# Shaping a minibinder for UPF0758 protein str1465

The target is UPF0758 protein str1465 from Streptococcus thermophilus: MYSIVAEESGLLPRERLLQKGAEVLSDQELLAIVLRTGTKSESVLSMANRILKGMTSLADLSRLSLNELQEIPGIGRVKSIELKAMVELAKRIEKAELARSEQIMSSQQVARRMMLDIGDKPQEHLVAIYLDTQNRIIQQKTVFIGGVRRSIAEPREILYYACHLMATSLIVVHNHPSGEAYPSRNDIDFTQKIKRSCDDLGICLLDHLIVGKSTYYSFREEREDFEL

The starting minibinder has 91 residues: GKKKFPKDSYQEDPEERAYRAEINRTASMLFHAYKDEFVRRLGGPHTREEFRPVFDDLIKKYDLDPDARKKIFALLFALIQFEVEARLAAQ

The predicted pose of the binder on its target:
Amino acid sequence: MYSIVAEESGLLPRERLLQKGAEVLSDQELLAIVLRTGTKSESVLSMANRILKGMTSLADLSRLSLNELQEIPGIGRVKSIELKAMVELAKRIEKAELARSEQIMSSQQVARRMMLDIGDKPQEHLVAIYLDTQNRIIQQKTVFIGGVRRSIAEPREILYYACHLMATSLIVVHNHPSGEAYPSRNDIDFTQKIKRSCDDLGICLLDHLIVGKSTYYSFREEREDFEL
Amino acid sequence: GKKKFPKDSYQEDPEERAYRAEINRTASMLFHAYKDEFVRRLGGPHTREEFRPVFDDLIKKYDLDPDARKKIFALLFALIQFEVEARLAAQ
């Protein structure tokens, strides 16, 4: 006969989360934590159970309006607002994870998306794309916008973000307002500076792309000395 | 062999990627383990020359090959500079 851990059946959901981690909690226990309190006549665990019994899946929770939530006994204005906020935050977390899942495997892949994003902008945009060990985007940051040339941009600032994000690879992208994609001397000098800084930090500069409306230049594709 | 990737491909030698990943993971682990001690000993903004003896002392028990040590030094120096700046901004 197996001994069921009676201590866990006596622990409140918050205590179980601290001791065992969130992944061991039931949907009822997680919902009880979010609801925080019950009423005078009903525990928060009983309330959570009752809410879930009215559903076929957790996805049903996301479809309820504020008014519909408030029709649930024990759920007033404050709890309904808190539940809507939690659902919206969960949706945004999922969207962020999906945006990060794409692996960046080629210059054409990045060029295509960046030509759409910045290729026809009237001002120069310098964008840093920070990648993890699987070439998935951690974050895309616009480093500057305007007429100031990259000759005064400091690679140190770009690399501080790479270090903060724990990025192992970096792609740098900018447009020329003219629409032409050929690099200037300043573009070449900037690329050399950031490549050296990346090498010193053990961060891989995968590429530097210059994009126009319908064309791009990749330092990795076009320069034999890039991968040194 | 035919392990060379096209120039427009961002694929790389798995061993080189694994090594970079190990360096980054090690630097991250050391940062989290020692960031408070680094900041305490350095006292604030600092130079590489000021950072090096603290790094050498705190990291001496780890048997790192010279290339790894060099890269981890550079990463930790950058990370600790960022940490000092963040703490000053929060005051």

A binder loop lies against target residues 104–107, Leu206 and Arg220. The binder's helix 1 crosses target Thr133, Met166 and Thr168, while its helix 3 meets the target helices carrying Cys163 and Leu201.

All structures and changes in binding here are computed, not measured. Each trial mutates the parent sequence, meaning the best design so far. Mutated residues always belong to the binder, and the partners they touch belong to the target.

## Trial 1

Problem: Loop residue Asp8 makes a backbone hydrogen bond to target Ser107, Arg17 in helix 1 touches Thr133, and Glu85 in helix 3 has no steady partner. Does the Asp8→Leu/Arg17→Asn/Glu85→Tyr variant bind more tightly than the parent sequence?

Solution: No, it is predicted to bind less tightly. No reliable pose emerges, so the cause is unclear.

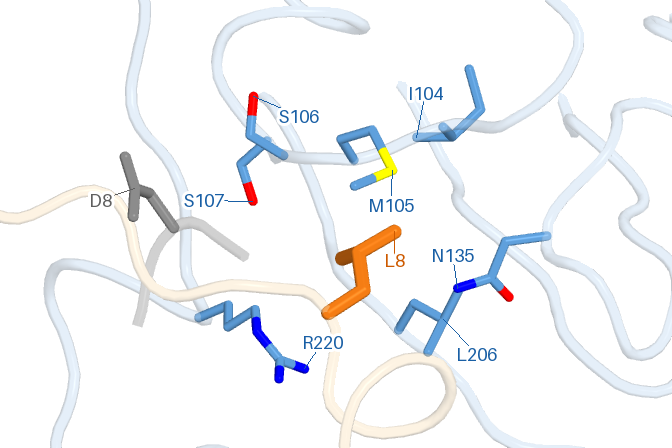
Asp8→Leu near target Ser107 and Arg220, with the old binder overlaid on the new pose (old side chain gray, new orange, target blue). In every panel, a dashed line is a polar contact in that particular model; the text counts only contacts that most of the models share.

## Trial 2

Problem: Loop residue Glu12 grazes target Cys204 and Leu206. Does Glu12→Met compromise binding?

Solution: No, predicted binding roughly matches the parent sequence, which stays. Methionine rests against Cys204, but binder Arg20 rearranges its hydrogen bonds, perhaps offsetting any gain.

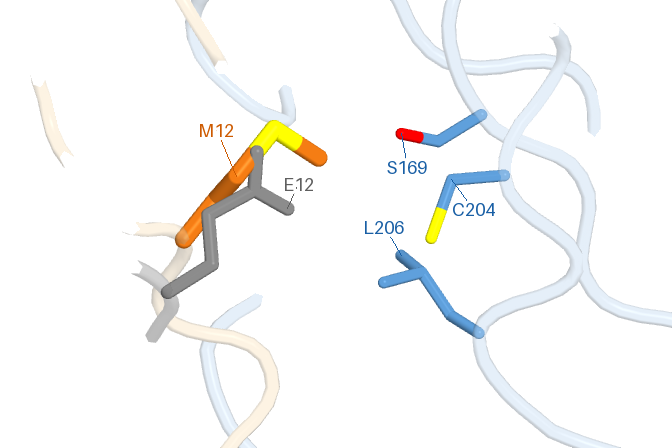
Glu12→Met beside target Ser169, Cys204 and Leu206.

## Trial 3

Problem: Loop residue Tyr10 nestles among target Ile104, Ile171, Leu206 and Arg220, while Asp8 touches Ser107 and Glu221. How does Asp8→Thr/Tyr10→Ile change predicted affinity?

Solution: It falls, and the binder's placement becomes uncertain. Branched isoleucine may fill the ring's space poorly, though the threonine could also contribute.

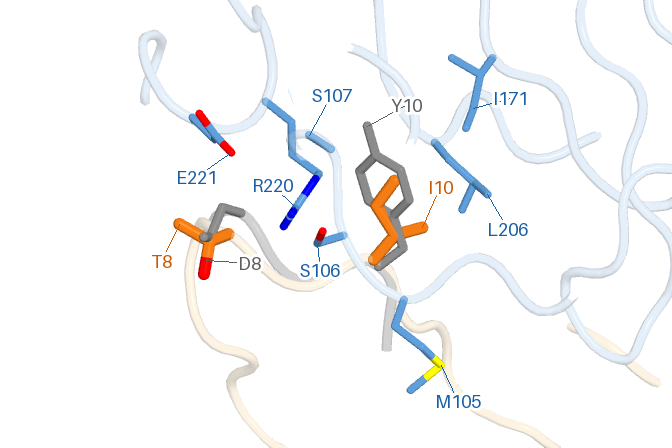
Asp8→Thr/Tyr10→Ile among target Ser107, Ile171 and Arg220.

## Trial 4

Problem: In helix 1, Arg20 hydrogen-bonds to target Thr168 and Ser169, and Asn24 touches Thr168. Asp8 pairs with Ser107. Does Asp8→Gly/Arg20→Asn/Asn24→His tighten binding?

Solution: No, modelled binding weakens, with no dependable pose. Glycine might loosen the loop, but this trial cannot separate the mutations.

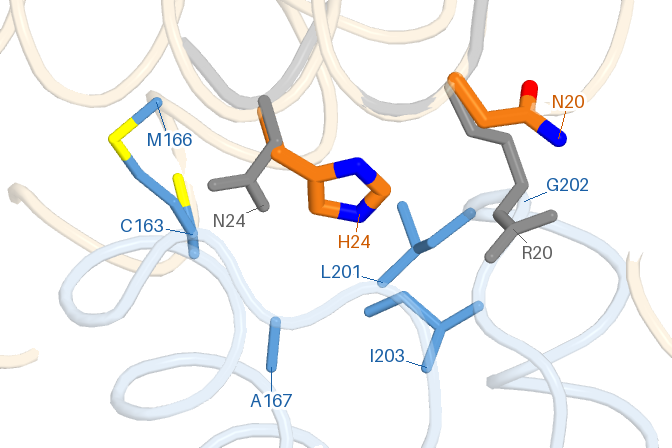
Arg20→Asn/Asn24→His near target Met166 and Gly202, with the old binder overlaid on the new pose.

## Trial 5

Problem: Loop residue Gln11 touches target Met105, Asn24 touches Thr168, and Leu75 in helix 3 meets Leu201. Does Gln11→Met/Asn24→Gln/Leu75→Ile compromise binding?

Solution: No, it is a large predicted improvement and becomes the parent sequence. Met11 stays against Met105. The longer Gln24 reaches Met166 and hydrogen-bonds to the Leu201 backbone, while Ile75 touches both Cys163 and Leu201. A closer fit to this largely nonpolar patch may explain the gain, though no single mutation can be credited.

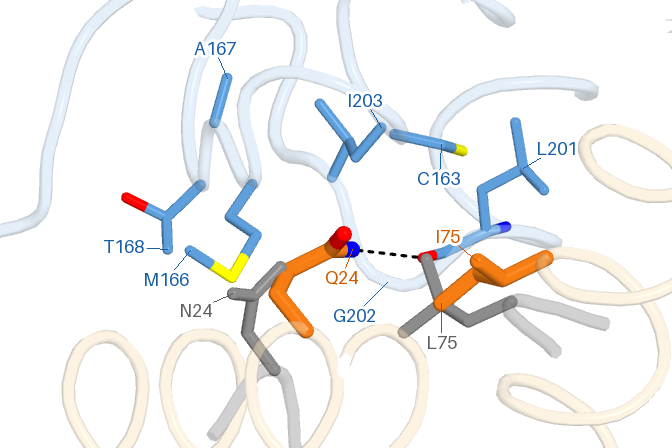
Asn24→Gln/Leu75→Ile beside target Cys163, Met166 and Leu201.

## Trial 6

Problem: Tyr10 fills its pocket and hydrogen-bonds to target Asp207, Glu12 now touches Leu206, and Glu85 forms a salt bridge with Arg156. What does Tyr10→Asp/Glu12→Val/Glu85→Gln do to predicted affinity?

Solution: It falls sharply, leaving no trustworthy pose. Plausibly, a small negative side chain suits neither the pocket's greasy walls nor Asp207. Glutamine also lacks the charge for the salt bridge.

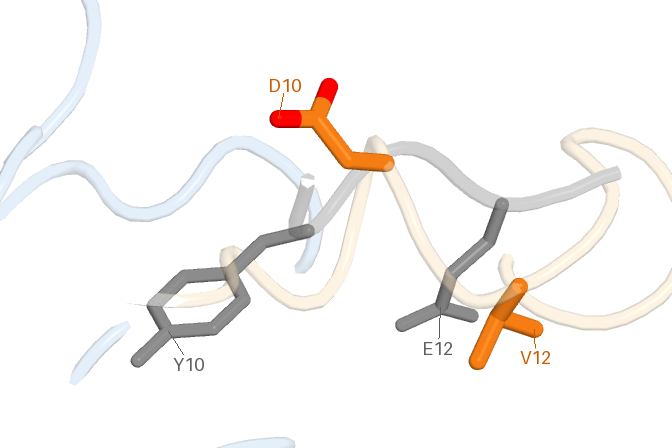
Tyr10→Asp/Glu12→Val, with the old binder overlaid on the new pose and no target residue close enough to draw.

## Trial 7

Problem: Glu12 lies against target Leu206. Does Glu12→Val alone give tighter binding?

Solution: No, predicted binding is about as tight, and the parent sequence stays. Valine only brushes Leu206. Its neutrality points to position 10 or 85 for the previous loss.

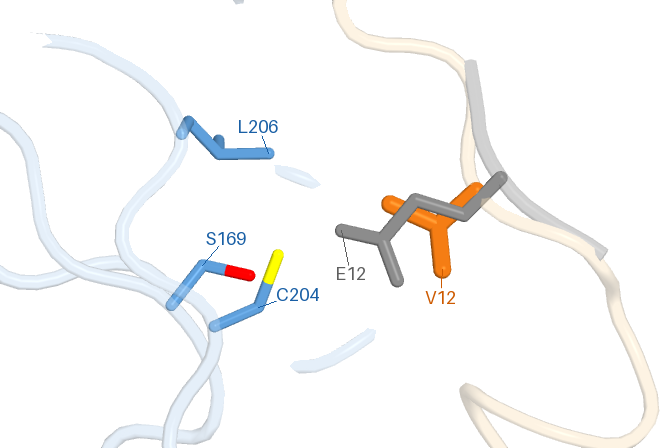
Glu12→Val near target Cys204 and Leu206.

## Trial 8

Problem: Arg25 in helix 1 skims target Met166. In helix 3, Ile75 meets Cys163 and Leu201, and Phe82 meets Tyr160. Does Arg25→Val/Ile75→Phe/Phe82→Ile compromise binding?

Solution: Yes, predicted binding suffers badly. Phe75 keeps Cys163 but trades Leu201 for Met166 and Ile203, while the other two positions keep their partners. The ring may be too bulky here, although losing the aromatic side chain at 82 could also matter.

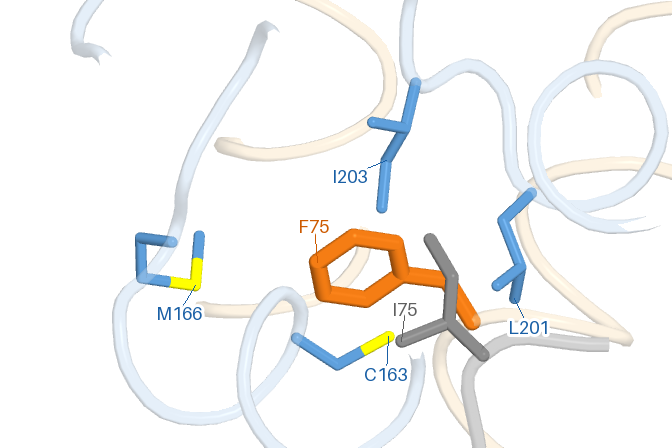
Ile75→Phe among target Cys163, Met166, Leu201 and Ile203.

## Trial 9

Problem: Glu12 still rests on target Leu206. How does predicted affinity respond to Glu12→Gln?

Solution: It rises slightly, and the mutation is carried forward. Gln12 keeps Leu206 and hydrogen-bonds to Asn135 and Ser169, while binder Arg20 loses its bonds to Thr168 and Ser169. An amide can donate hydrogen bonds as well as accept them, which may explain its edge over glutamate, methionine and valine.

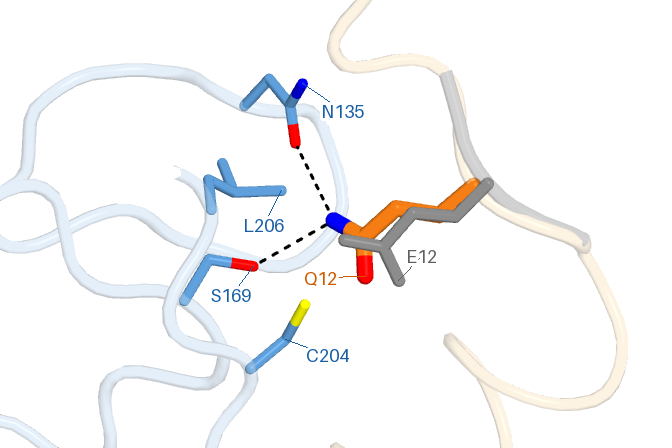
Glu12→Gln beside target Asn135, Ser169 and Leu206.

## Trial 10

Problem: Ala21 in helix 1 scarcely reaches target Thr133 and Thr168. Does the Ala21→Gly variant bind more tightly?

Solution: No, it is predicted to bind about as tightly, so the parent sequence stays. Contact remains marginal, suggesting the methyl group adds little.

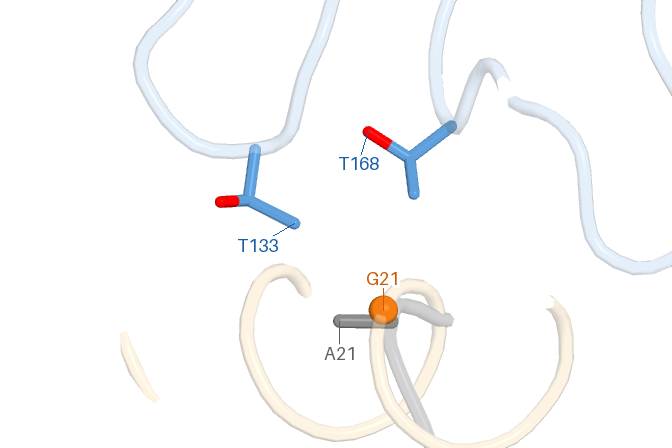
Ala21→Gly near target Thr133 and Thr168.

## Trial 11

Problem: Arg17 hydrogen-bonds to the target's Thr133 backbone, Arg20 lies across Thr168 and residues 202–204, and Phe82 touches Arg156 and Tyr160. Does Arg17→Gln/Arg20→Tyr/Phe82→Ile compromise binding?

Solution: Yes, computed binding weakens. Gln17 gains a hydrogen bond to Thr168, but Tyr20 loses Ile203 and Cys204, and Ile82 loses Arg156. Reduced packing at either position could be responsible.

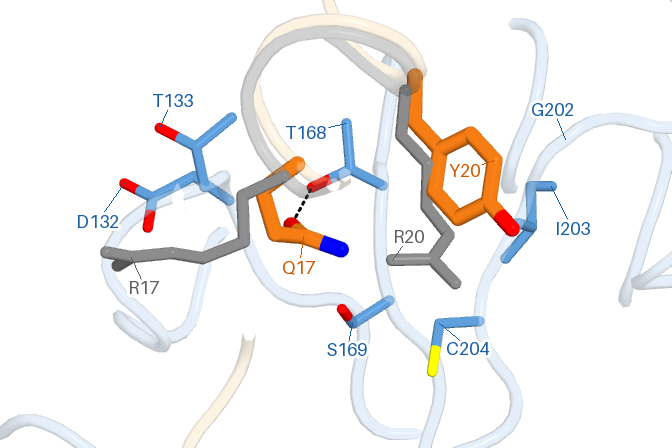
Arg17→Gln/Arg20→Tyr near target Thr133, Thr168 and Gly202.

## Trial 12

Problem: Ala21 sits at the fringe of target Thr133 and Thr168, and Ala78 in helix 3 only just reaches Tyr160. How does Ala21→Gly/Ala78→Leu change predicted affinity?

Solution: It rises, and both mutations join the parent sequence. Leu78 settles against Leu159 and Tyr160. Since Ala21→Gly alone is neutral, leucine probably supplies the gain by covering nonpolar surface beyond alanine's reach.

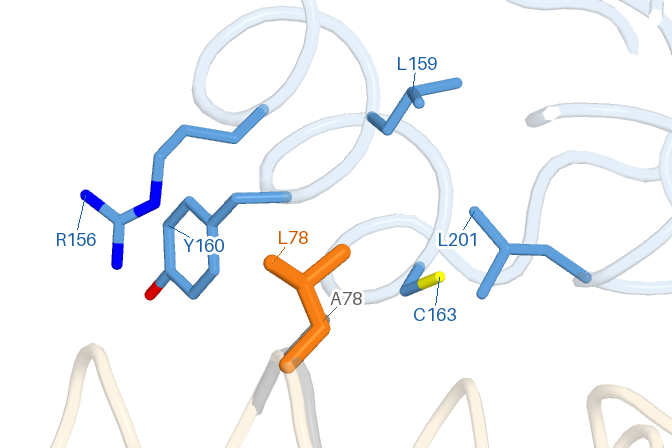
Ala78→Leu beside target Leu159 and Tyr160.

## Trial 13

Problem: Gln24 touches target Met166 and hydrogen-bonds to the Leu201 backbone. Does Gln24→His tighten binding?

Solution: No, modelled binding is about as tight, and glutamine stays. Histidine keeps both contacts, touches Thr168 and Ile203, and bonds to the Gly202 backbone. Either side chain seems able to serve this stretch of backbone, and the extra contacts bring no clear benefit.

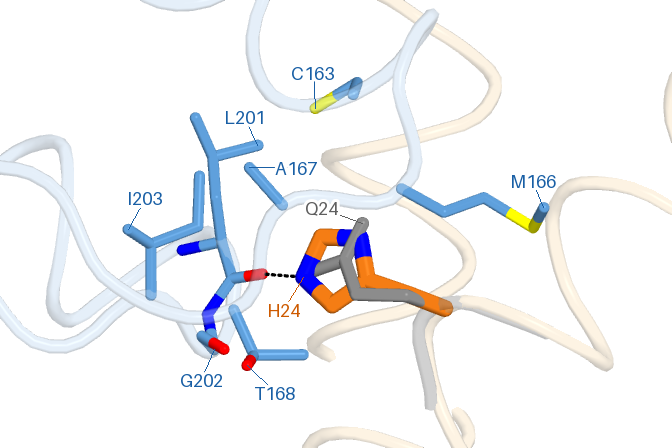
Gln24→His near target Met166, Leu201 and Gly202.

## Trial 14

Problem: In helix 3, Lys71 rests on target Leu201 and Gly202, and Leu79 on Tyr160 and Cys163. Does Lys71→Asn/Leu79→Phe compromise binding?

Solution: No, the prediction roughly matches the parent sequence, which is retained. Asn71 adds hydrogen bonds to the Asp199 and Asp200 backbones, and Phe79 adds contact with His164. The new bonds may simply replace bonds to water.

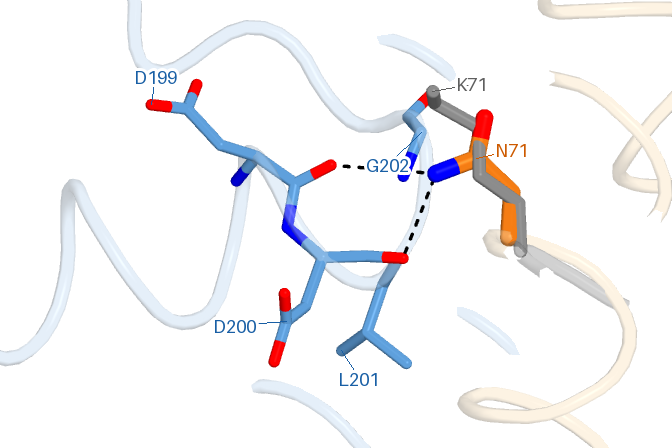
Lys71→Asn beside target Asp199, Asp200, Leu201 and Gly202.

## Trial 15

Problem: Tyr10 sets its ring among target Ile104, Ile171 and Leu206, and its hydroxyl bonds to Asp207. What happens to predicted affinity with Tyr10→Phe?

Solution: It holds steady, and tyrosine stays. Phenylalanine loses the Asp207 bond but preserves the packing and backbone hydrogen bonds, suggesting that the ring matters more than the hydroxyl.

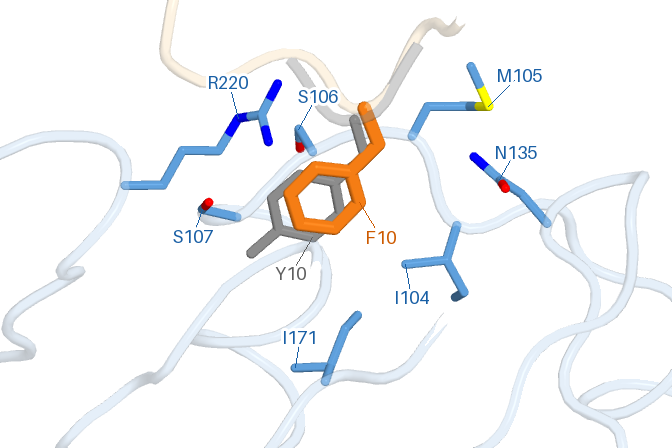
Tyr10→Phe among target Ile104, Ile171 and Arg220.

## Trial 16

Problem: Leu78 covers target Leu159 and Tyr160, and Phe82 lies against Arg156 and Tyr160. Does the Leu78→Met/Phe82→Asp variant bind more tightly?

Solution: No, it is expected to bind less tightly. Met78 keeps both partners and adds Leu201. Asp82 still touches Tyr160 and bonds to His164 but leaves Arg156, which also loses its salt bridge to binder Glu85. Removing the ring is a plausible cause, though it is not tested alone.

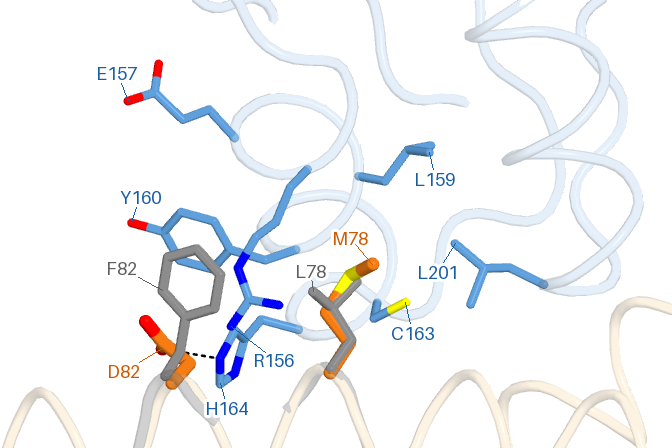
Leu78→Met/Phe82→Asp near target Arg156, Tyr160 and His164.

## Trial 17

Problem: Arg17 bonds to target Thr133, Arg20 spans Thr168 and residues 202–204, and Gln24 meets Met166 and Leu201. Does Arg17→Val/Arg20→Asn/Gln24→His compromise binding?

Solution: No, predicted binding is comparable, and the parent sequence stands. Val17 touches Thr133, Asn20 keeps only Gly202, and His24 bonds to the Leu201 and Gly202 backbones. Asn20 and His24 also appear in trial 4, so their tolerance here casts suspicion on Asp8→Gly, although the parent sequences differ.

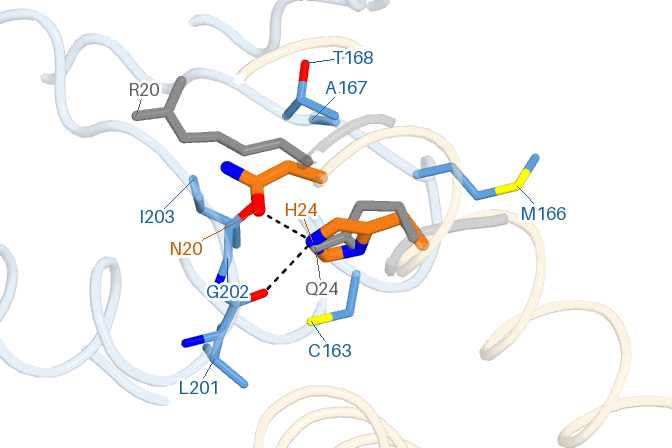
Arg20→Asn/Gln24→His near target Met166, Leu201 and Gly202.

## What this target wants from a binder

The best design comes from trial 12 and is predicted to bind far better than the start. It carries Gln11→Met/Glu12→Gln/Ala21→Gly/Asn24→Gln/Leu75→Ile/Ala78→Leu: GKKKFPKDSYMQDPEERAYRGEIQRTASMLFHAYKDEFVRRLGGPHTREEFRPVFDDLIKKYDLDPDARKKIFAILFLLIQFEVEARLAAQ

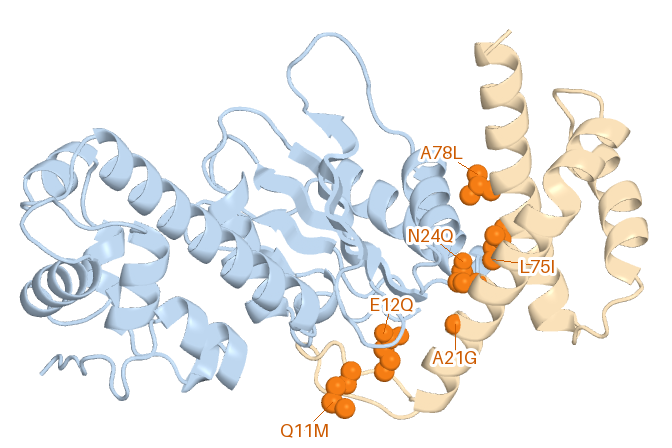
The final complex, with the target pale blue, the binder pale orange and side chains that differ from the start as orange spheres.

In the binder's loop, the predictions favor an aromatic ring at 10, backbone pairing with target Met105 and Ser107 and, slightly, glutamine at 12. In helix 1, they favor glutamine or histidine at 24, reaching the target's Leu201 backbone, while positions 17, 20 and 21 tolerate some smaller residues.

In helix 3, they favor nonpolar side chains that fit: Ile75 against target Cys163 and Leu201, Leu78 against Leu159 and Tyr160, and Phe82 against Arg156 and Tyr160. Binder Met11, Gln24 and Ile75 show their predicted benefit only as a group.

The predictions disfavor variants that replace binder Asp8 or Glu85, remove the ring at 10 or 82, or add one at 75, though each warning rests on combined mutations. Extra contacts alone often leave predicted affinity unchanged.